The target is a DUF6894 domain-containing protein from Methylobacterium.

Target sequence: MPTRLYRFHCTDGHDLVADLRGKRLPTVALVRMHAERVALKLMRGGGKLDWSAWQVDVYDATGRPVTSKPFTDLLR

Starting antibody Fv, numbered sequentially along each chain: VH: EVQLAESGGGLVQPGGSLRLSCAASGFTLGNQITHWVRQVTGNGLEWVSTIADGDLEFYSDSVKGRFTVSRENAKNALFLQINGLRAGDTAVYYCARWGRRGGVYSPLWGRGTLVTVSS VL: DIQMTQSPSSLSASLGDRVTITCRASQTIRNSLNWYQQKPGKAPKLLIYGASILAIGVPSRFSGSGSGTDFTLTISSLQPEDFATYYCQQTRFSLVITFGQGTRLEIK

Folding the sequences together gives this model.
Amino acid sequence: MPTRLYRFHCTDGHDLVADLRGKRLPTVALVRMHAERVALKLMRGGGKLDWSAWQVDVYDATGRPVTSKPFTDLLR
Amino acid sequence: EVQLAESGGGLVQPGGSLRLSCAASGFTLGNQITHWVRQVTGNGLEWVSTIADGDLEFYSDSVKGRFTVSRENAKNALFLQINGLRAGDTAVYYCARWGRRGGVYSPLWGRGTLVTVSS
Amino acid sequence: DIQMTQSPSSLSASLGDRVTITCRASQTIRNSLNWYQQKPGKAPKLLIYGASILAIGVPSRFSGSGSGTDFTLTISSLQPEDFATYYCQQTRFSLVITFGQGTRLEIK
């Protein structure tokens, strides 16, 4: 299947951790999986910050929103 | 004490240009997500543009290609260059920021600056 | 893109009336919805965030409900200062913003 470029920006609506490189993925299922990996990676690298307002917002190559996942969905 | 203040509006002919400014006081803009929103008199709010960390710029379809958002951290200010102006661009232009800081949702809006495109 | 549709576009009501304004999203935004009040010549004022959480300093006659795609702002007993235009705003995506077209509330 053809791949498409997606960008995985993490934000609390006030600050942004930008994904300037992006990642080429062939399916929305893989996009959702990668969004979870991006969020988990940020939480590990950021230590004990309060992530409760954070989410990963995914955009396609034209800047259109694709999906969004709150970090709290990944915390138990 | 925390404020956003827009300036640079005025009367302009169709096809003309203006440079709108949004000065922050009482806090440092830094790389915070900041927005331009406009409102035609008697009409609804319309998102125009967003600037974020990493020089990411987002535009509504109605202004893409004509408007450019920028930030100058040395001036603690956000700018909107508005070119190719049309009658439909006549509006009050606001700058704003949103989101939660410290668990509290506390949006900040400026008072707006009026752009009038004569025709 | 997420489209936000408000209804009605305008309404007239008497003091003391219960007023309901609705907002529909073109796709689920869970509870990521704000309501604003705007009076002429003023910037929008936040009333409700997270669909149902009352902003600080907002009178308790205002309430919000809904999740997913259908949201409601309610004013339980209309006061003279509630003459204004009301907007919903989706907050599911922070970098591409969408407002409802607004609801103008006029007092008879």
């Amino acid at each position: 299947m053809p791949t498409r470029l997606y960008r995985f920006h993490c934000t609390d609506g006030h600050d942004l951790v930008a994904d300037l490189r992006g990642k080429r993925l062939p399916t929305v299922a893989l996009v959702r999986m990668h969004a979870e990996r991006v969020a988990l990676k940020l939480m590990r690298g950021g230590g004990k910050l309060d992530w409760s307002a954070w989410q990963v917002d995914v955009y396609d190559a034209t800047g259109r929103p694709v999906t969004s996942k709150p970090f709290t969905d990944l915390l138990r | 004490e925390v404020q956003l203040a827009e300036s640079g509006g005025g009367l302009v002919q169709p096809g003309g240009s203006l440079r709108l400014s949004c000065a922050a006081s009482g806090f440092t803009l830094g790389n915070q997500i900041t927005h331009w929103v406009r409102q035609v008199t008697g009409n609804g709010l319309e998102w125009v543009s967003t600037i974020a960390d990493g020089d990411l710029e987002f535009y509504s379809d109605s202004v893409k290609g004509r408007f450019t958002v920028s930030r100058e951290n040395a001036k603690n200010a956000l700018f909107l260059q508005i070119n190719g102006l049309r009658a439909g661009d006549t509006a009050v232009y606001y700058c704003a920021r949103w989101g939660r800081r410290g668990g509290v949702y506390s949006p900040l809006w400026g008072r707006g600056t009026l752009v009038t495109v004569s025709s | 893109d997420i489209q936000m549709t408000q209804s009605p576009s305008s309404l007239s009501a008497s003091l003391g009336d219960r007023v309901t304004i609705t907002c529909r999203a073109s796709q689920t935004i869970r509870n990521s919805l704000n309501w604003y009040q705007q009076k002429p010549g003023k910037a929008p004022k936040l009333l409700i965030y997270g669909a149902s959480i009352l902003a600080i300093g907002v009178p308790s006659r205002f309430s919000g409900s809904g999740s997913g795609t259908d949201f409601t702002l309610t004013i339980s007993s209309l006061q003279p200062e509630d003459f204004a235009t009301y907007y919903c705003q989706q907050t599911r995506f922070s970098l591409v913003i969408t407002f409802g077209q607004g609801t103008r509330l006029e007092i008879k």

All structures and effects on binding described here are computed predictions, presumably reasonable guesses but not measurements.

The first variant combined heavy G to R at position 54, F to I at 58 and G to A at 99 with light L to I at 95. It scored below the starting design, which remained the working design. Heavy I58 lost the phenylalanine's packing on target Y59, and light I95 kept its packing but lost a backbone hydrogen bond to the same tyrosine. Those losses may have outweighed a new contact between heavy A99 and target H14.

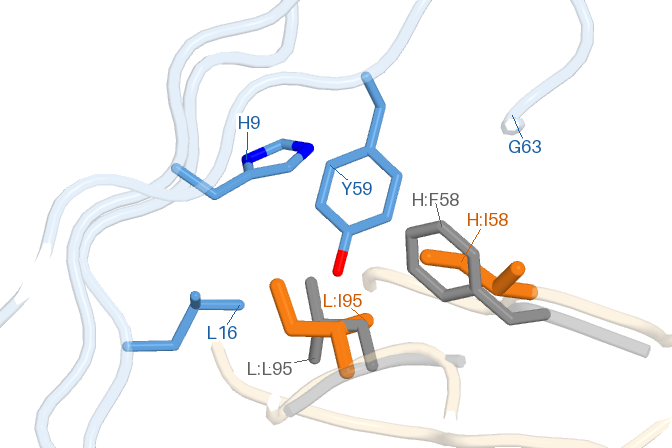
Light L to I at 95 and heavy F to I at 58 near target H9, L16 and Y59, with old side chains gray, new ones orange and target residues blue. Here and below, any dashes link polar atoms that lie close in one sampled model; the description keeps to bonds found in a majority of the models.

Heavy Q to N at position 32 and R to N at 101 came with light F to L at 93 and L to S at 95. The modelled interface deteriorated sharply, and the antibody could not be placed reliably. Both heavy residues had touched target H14, light F93 had lain against target D57, P65, T67 and S68, and light L95 against target H9, L16 and Y59. Every replacement was smaller, so lost packing was a plausible cause.

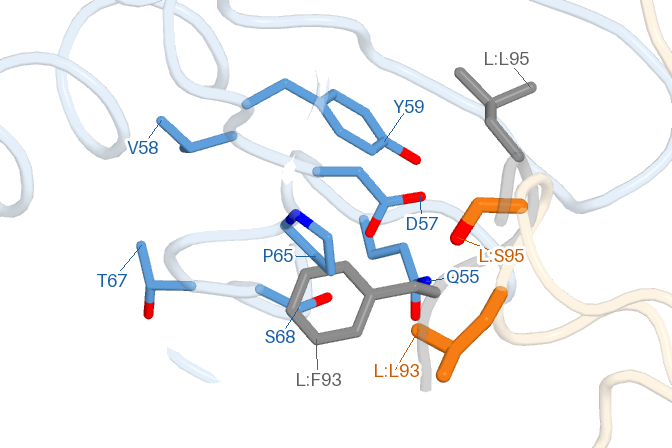
Light F to L at 93 and L to S at 95, near target D57, Y59, P65 and S68.

The next variant rewrote part of light CDR3: T to D at position 91, R to L at 92, F to S at 93 and S to I at 94. It scored far below the working design, with no dependable binding mode. This stretch had formed backbone hydrogen bonds to target Q55, D57 and S68. Removing its aromatic ring and adding an acid may have unsettled the loop.

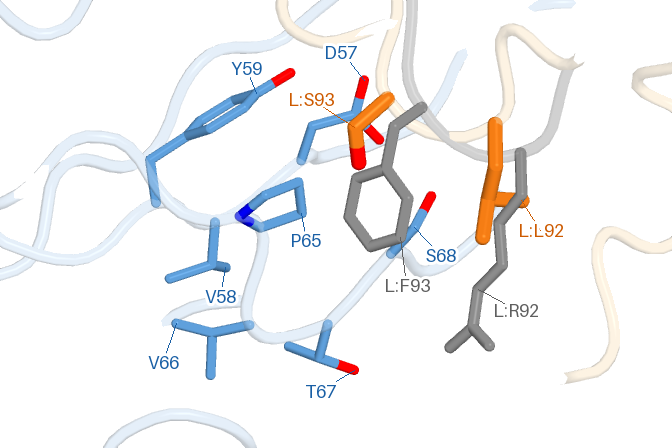
Light F to S at 93 and R to L at 92, near target D57, P65, T67 and S68.

Heavy D to S at position 53, L to Y at 56 and G to A at 99, plus light F to L at 93, were predicted to weaken binding greatly. The complex was too uncertain to show new contacts. Previously, heavy D53 had touched target L16, and heavy L56 target H9 and L20. This was another large drop accompanying the loss of light F93, though the other mutations shared the suspicion.

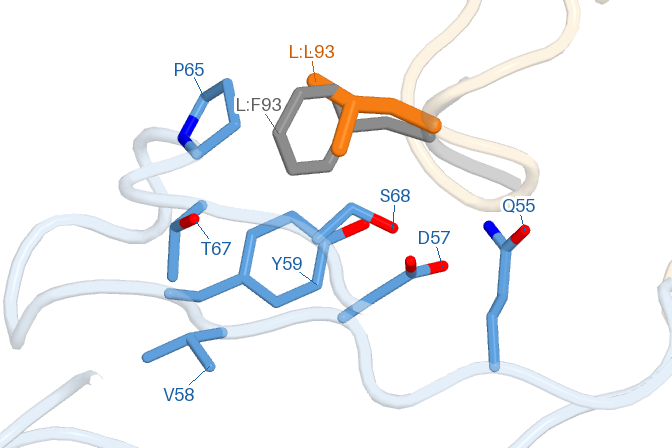
Light F to L at 93, near target D57, P65, T67 and S68.

Pairing heavy G to S at position 54 with light L to N at 95 made the modelled interface much worse and left its geometry uncertain. The glycine had only grazed target L20, whereas the leucine had nestled against target H9, L16 and Y59. Polar asparagine would suit that largely hydrophobic patch poorly, making it the likelier cause.

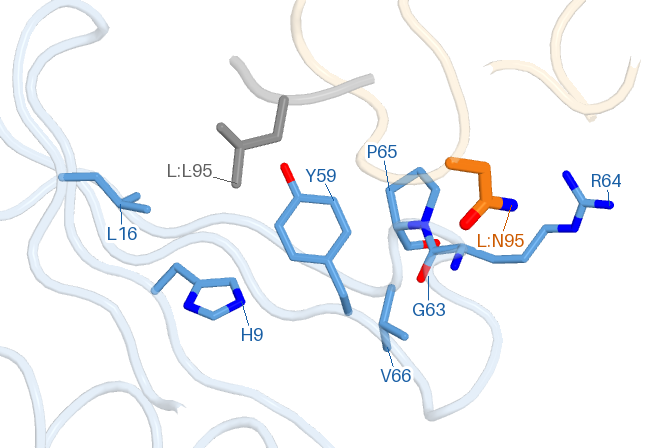
Light L to N at 95 near target H9, L16 and Y59, with the variant overlaid on the earlier pose.

A variant with heavy F to P at position 58 and light R to F at 92 scored below the working design. Light F92 kept the backbone hydrogen bonds to target Q55 and S68, which need no particular side chain. Heavy P58 lost the contact with target Y59, and the salt bridge from light D1 to target R64 also vanished. Proline, which lacks a backbone NH, may have disturbed its strand.

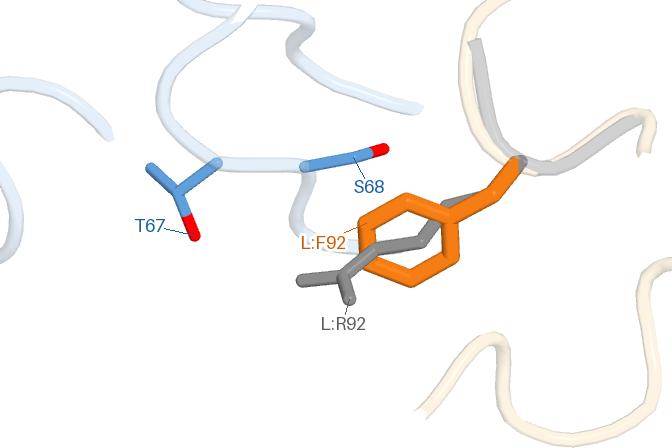
Light R to F at 92, beside target T67 and S68.

Heavy G to K at position 54, alone, was predicted to strengthen binding, and this became the working design. The contacts did not explain the gain. The lysine, in heavy CDR2, made no lasting contact with the target, while heavy D53 and light L95 both lost their packing on target L16.

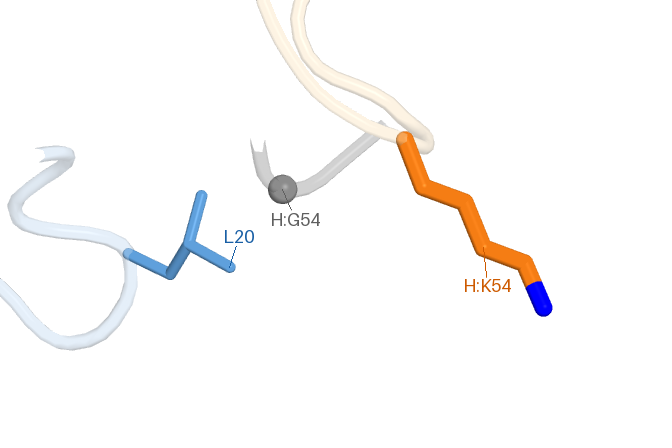
Heavy G to K at 54, near target L20.

Next came heavy R to T at position 97, R to K at 100 and R to H at 101, with light S to V at 32. The modelled interface deteriorated. In the working design, heavy R100 had touched target A53 and shared a backbone hydrogen bond with target D12, while heavy R101 had touched target H14 and formed a salt bridge with target D15. None of the replacements held a contact, suggesting that heavy CDR3 had loosened its grip with little in return.

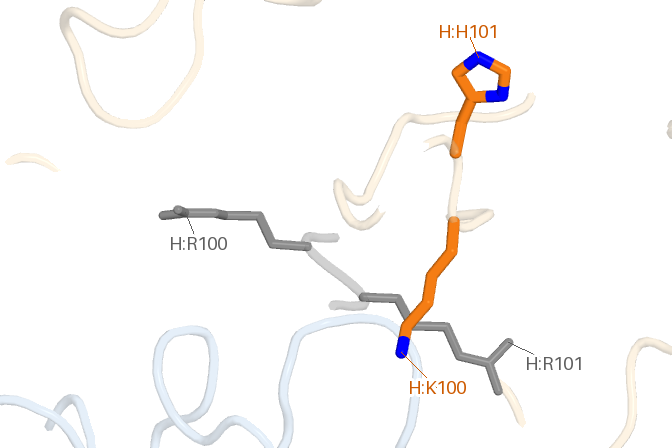
Heavy R to K at 100 and R to H at 101, with the old binder overlaid on the new pose and no target residue close enough to draw.

Light R to Q at position 92 left the score essentially unchanged and was not kept. Glutamine preserved the backbone hydrogen bonds to target Q55 and S68 and rested against the latter. The positive charge therefore seemed dispensable here.

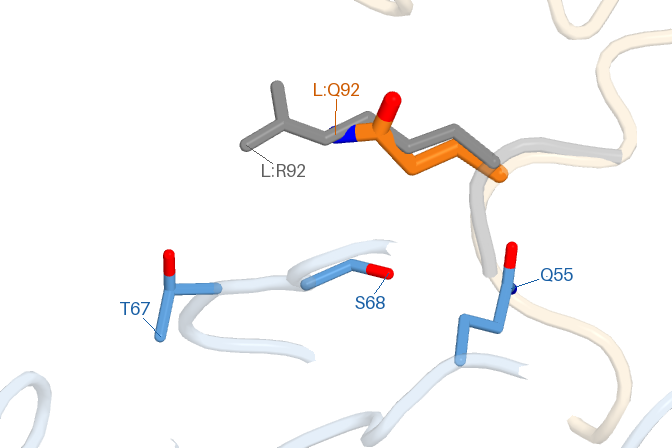
Light R to Q at 92, near target Q55, T67 and S68.

With light S to V at position 94, the variant scored level with the working design, which stayed in place. Valine gave up the serine's hydrogen bond to target Q55 but packed against target T11 and G13, and the backbone bond to target D57 survived. The exchange of polar for nonpolar contact apparently came out even.

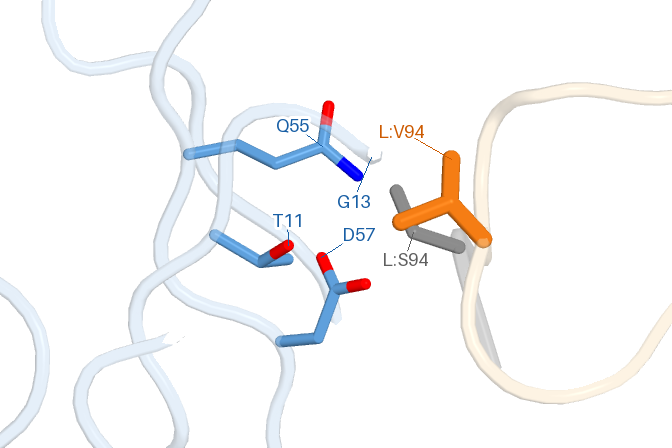
Light S to V at 94, among target T11, G13, Q55 and D57.

Heavy G to D at position 99 was predicted to weaken binding. The aspartate reached target H14, but heavy R101 lost its salt bridge to target D15, and heavy I33 its packing on target L16. An acid near target D12 and D15 may have been repelled, or the loop may have needed glycine's flexibility.

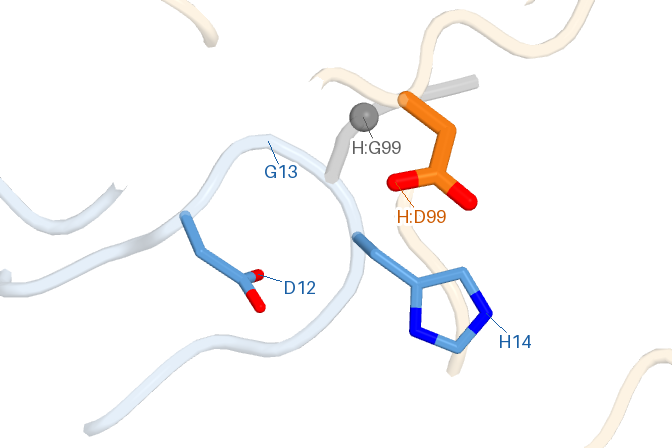
Heavy G to D at 99, beside target D12, G13 and H14.

Heavy D to S at position 53, L to V at 56 and R to P at 100 were combined with light S to V at 94. The modelled interface improved, and all were carried into the working design. Heavy V56 touched target L16 as well as H9, while heavy S53 stayed peripheral. Heavy P100 left target A53 for H14, which also gained packing from heavy R97 and a backbone hydrogen bond from heavy W98, although the salt bridge to target D15 disappeared. Since light V94 had been neutral alone, the gain probably involved the heavy mutations, perhaps by reshaping heavy CDR3 around the histidine.

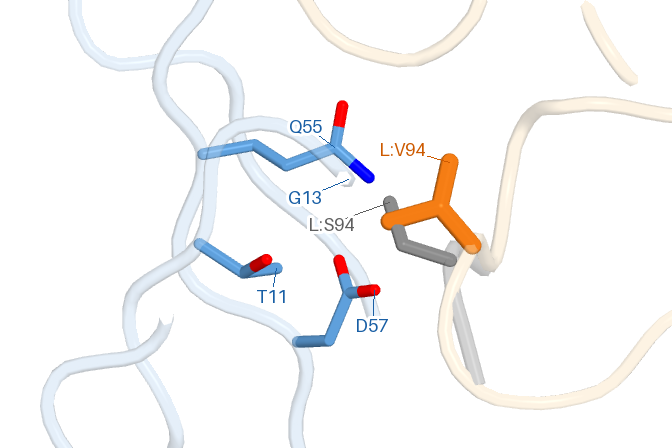
Light S to V at 94, near target T11, G13, Q55 and D57.

The following variant carried heavy F to H at position 58, R to T at 97 and G to F at 99, with light R to L at 30. It scored far below the working design and had no trustworthy placement. Heavy F58 had packed on target Y59 and G63, heavy R97 on target H14, and light R30 had formed a salt bridge with target D73. Changing these residues, or crowding the loop at heavy 99, could each have contributed.

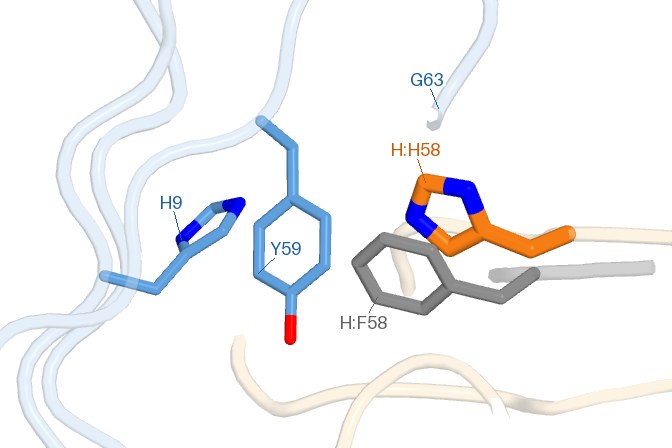
Heavy F to H at 58 near target H9, Y59 and G63, with the variant overlaid on the earlier pose.

Heavy I to V at position 33, together with light L to I at 95, lowered the score. Heavy V33 kept its backbone hydrogen bond with target H14 but no longer reached target G13 or L16. Light I95 retained target L16 and Y59 while losing H9 and T11. Even these conservative mutations seemed to leave gaps in the packing.

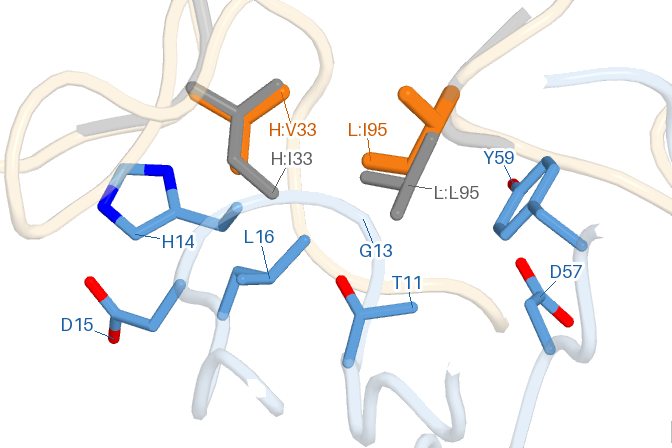
Heavy I to V at 33 and light L to I at 95, near target T11, H14, L16 and Y59.

When light R to Y at position 92 was paired with light F to L at 93, predicted binding weakened greatly. The phenylalanine had spread across target D57, Y59 and P65 through S68, but leucine touched only P65. Light Y92 also lost the backbone hydrogen bond to target S68. Given the earlier tolerance of glutamine at 92, the missing flat ring at 93 was the stronger suspect.

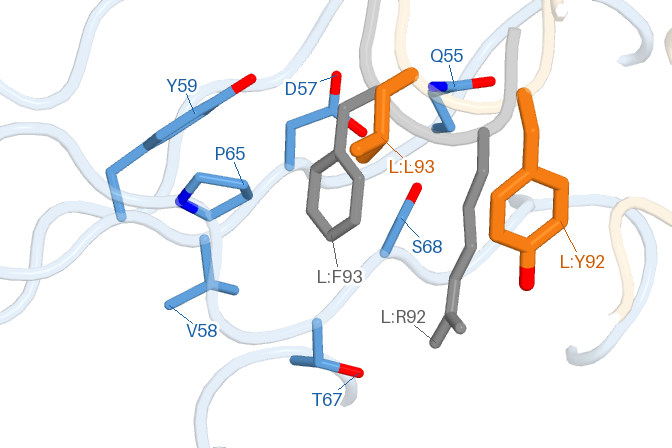
Light F to L at 93 and R to Y at 92, near target D57, Y59, P65 and S68.

Light L to V at position 95, on its own, scored below the working design. Leucine had reached target H9, T11, L16 and Y59, whereas the shorter valine merely brushed Y59. Heavy V56 lost its packing on target H9 and L16 too. Being hydrophobic was apparently not enough here without leucine's reach and shape.

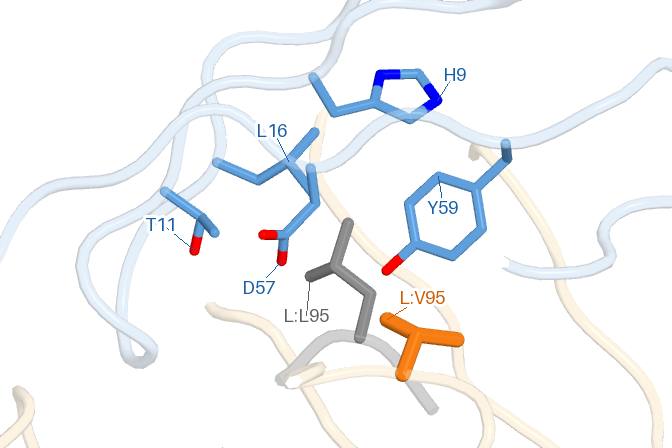
Light L to V at 95, among target H9, T11, L16 and Y59.

Heavy G to D at position 99 was then joined by light F to M at 93, V to A at 94 and L to V at 95. The modelled interface deteriorated severely. Light M93 missed target V66 and T67, light A94 lost target G13, and light V95 hardly met the target. Heavy D99 made no stable contact. The mutations at heavy 99 and light 95 had each been unfavorable alone, so the losses probably accumulated.

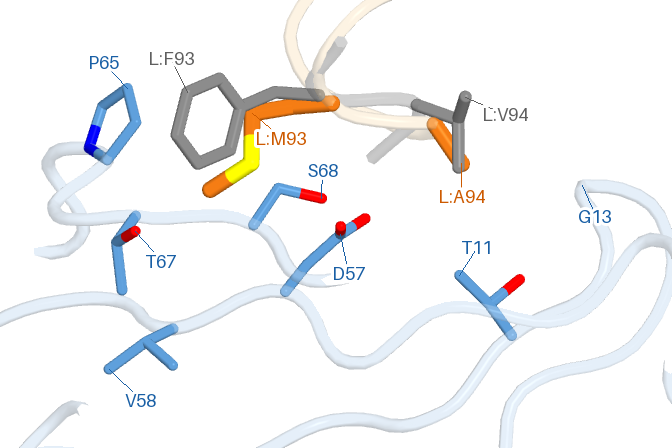
Light F to M at 93 and V to A at 94, near target G13, D57, P65 and T67.

A variant with heavy R to G at position 101 and light V to Y at 94 scored above the working design and replaced it. Where valine had packed only on target G13, tyrosine covered target T11, D12, G13 and Q55, keeping the backbone bond to target D57. Heavy G101 traded contact with target A53 for a backbone hydrogen bond with target D12. Light L95 lost target L16 but regained its backbone bond to target Y59. The larger ring and more flexible loop may have complemented each other, but neither was tested alone.

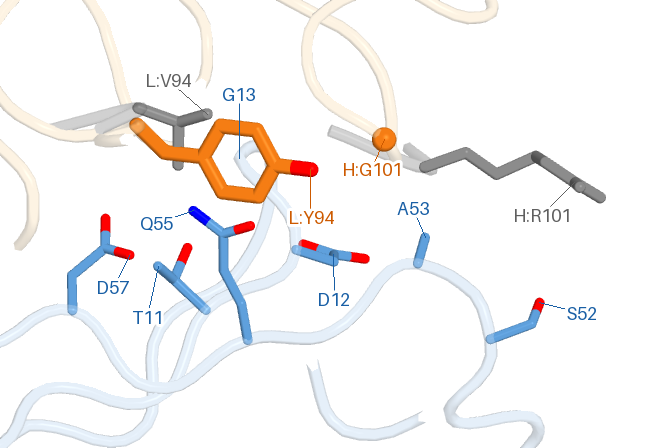
Light V to Y at 94 and heavy R to G at 101, near target T11, D12, G13, A53 and Q55.

That variant was the best overall, scoring far above the start with a confidently modelled interface. It carried heavy S53, K54, V56, P100 and G101, and light Y94.

Final sequences: VH: EVQLAESGGGLVQPGGSLRLSCAASGFTLGNQITHWVRQVTGNGLEWVSTIASKDVEFYSDSVKGRFTVSRENAKNALFLQINGLRAGDTAVYYCARWGPGGGVYSPLWGRGTLVTVSS VL: DIQMTQSPSSLSASLGDRVTITCRASQTIRNSLNWYQQKPGKAPKLLIYGASILAIGVPSRFSGSGSGTDFTLTISSLQPEDFATYYCQQTRFYLVITFGQGTRLEIK

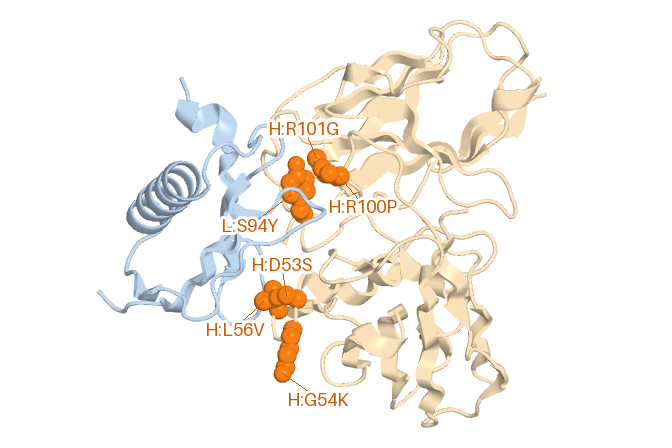
The whole final complex, with the target pale blue, the antibody pale orange and side chains that differ from the start as orange spheres.

The predictions favor a binder that covers this target's strands with light CDR3. Light 95 suited leucine, packed against target H9, T11 and Y59. Light 93 suited phenylalanine, lying across target D57, Y59 and P65 through S68, although it was never mutated alone. Light 94 had room for tyrosine over target T11 through G13. Backbone hydrogen bonds from light 92, 94 and 95 anchored the loop, with arginine or glutamine serving equally at 92.

On the heavy chain, the predictions favor close packing around target H14 and L16, from I33, V56 and a CDR3 with G99, P100 and G101, plus F58 against target Y59. Much of this evidence came from combined mutations, and the benefit of heavy K54 remained unexplained. Salt bridges to target R64 and D73 completed the interface. The predictions argue against shorter, polar or beta-branched residues at light 95, removing the phenylalanine at light 93 or heavy 58, and placing an acid at heavy 99.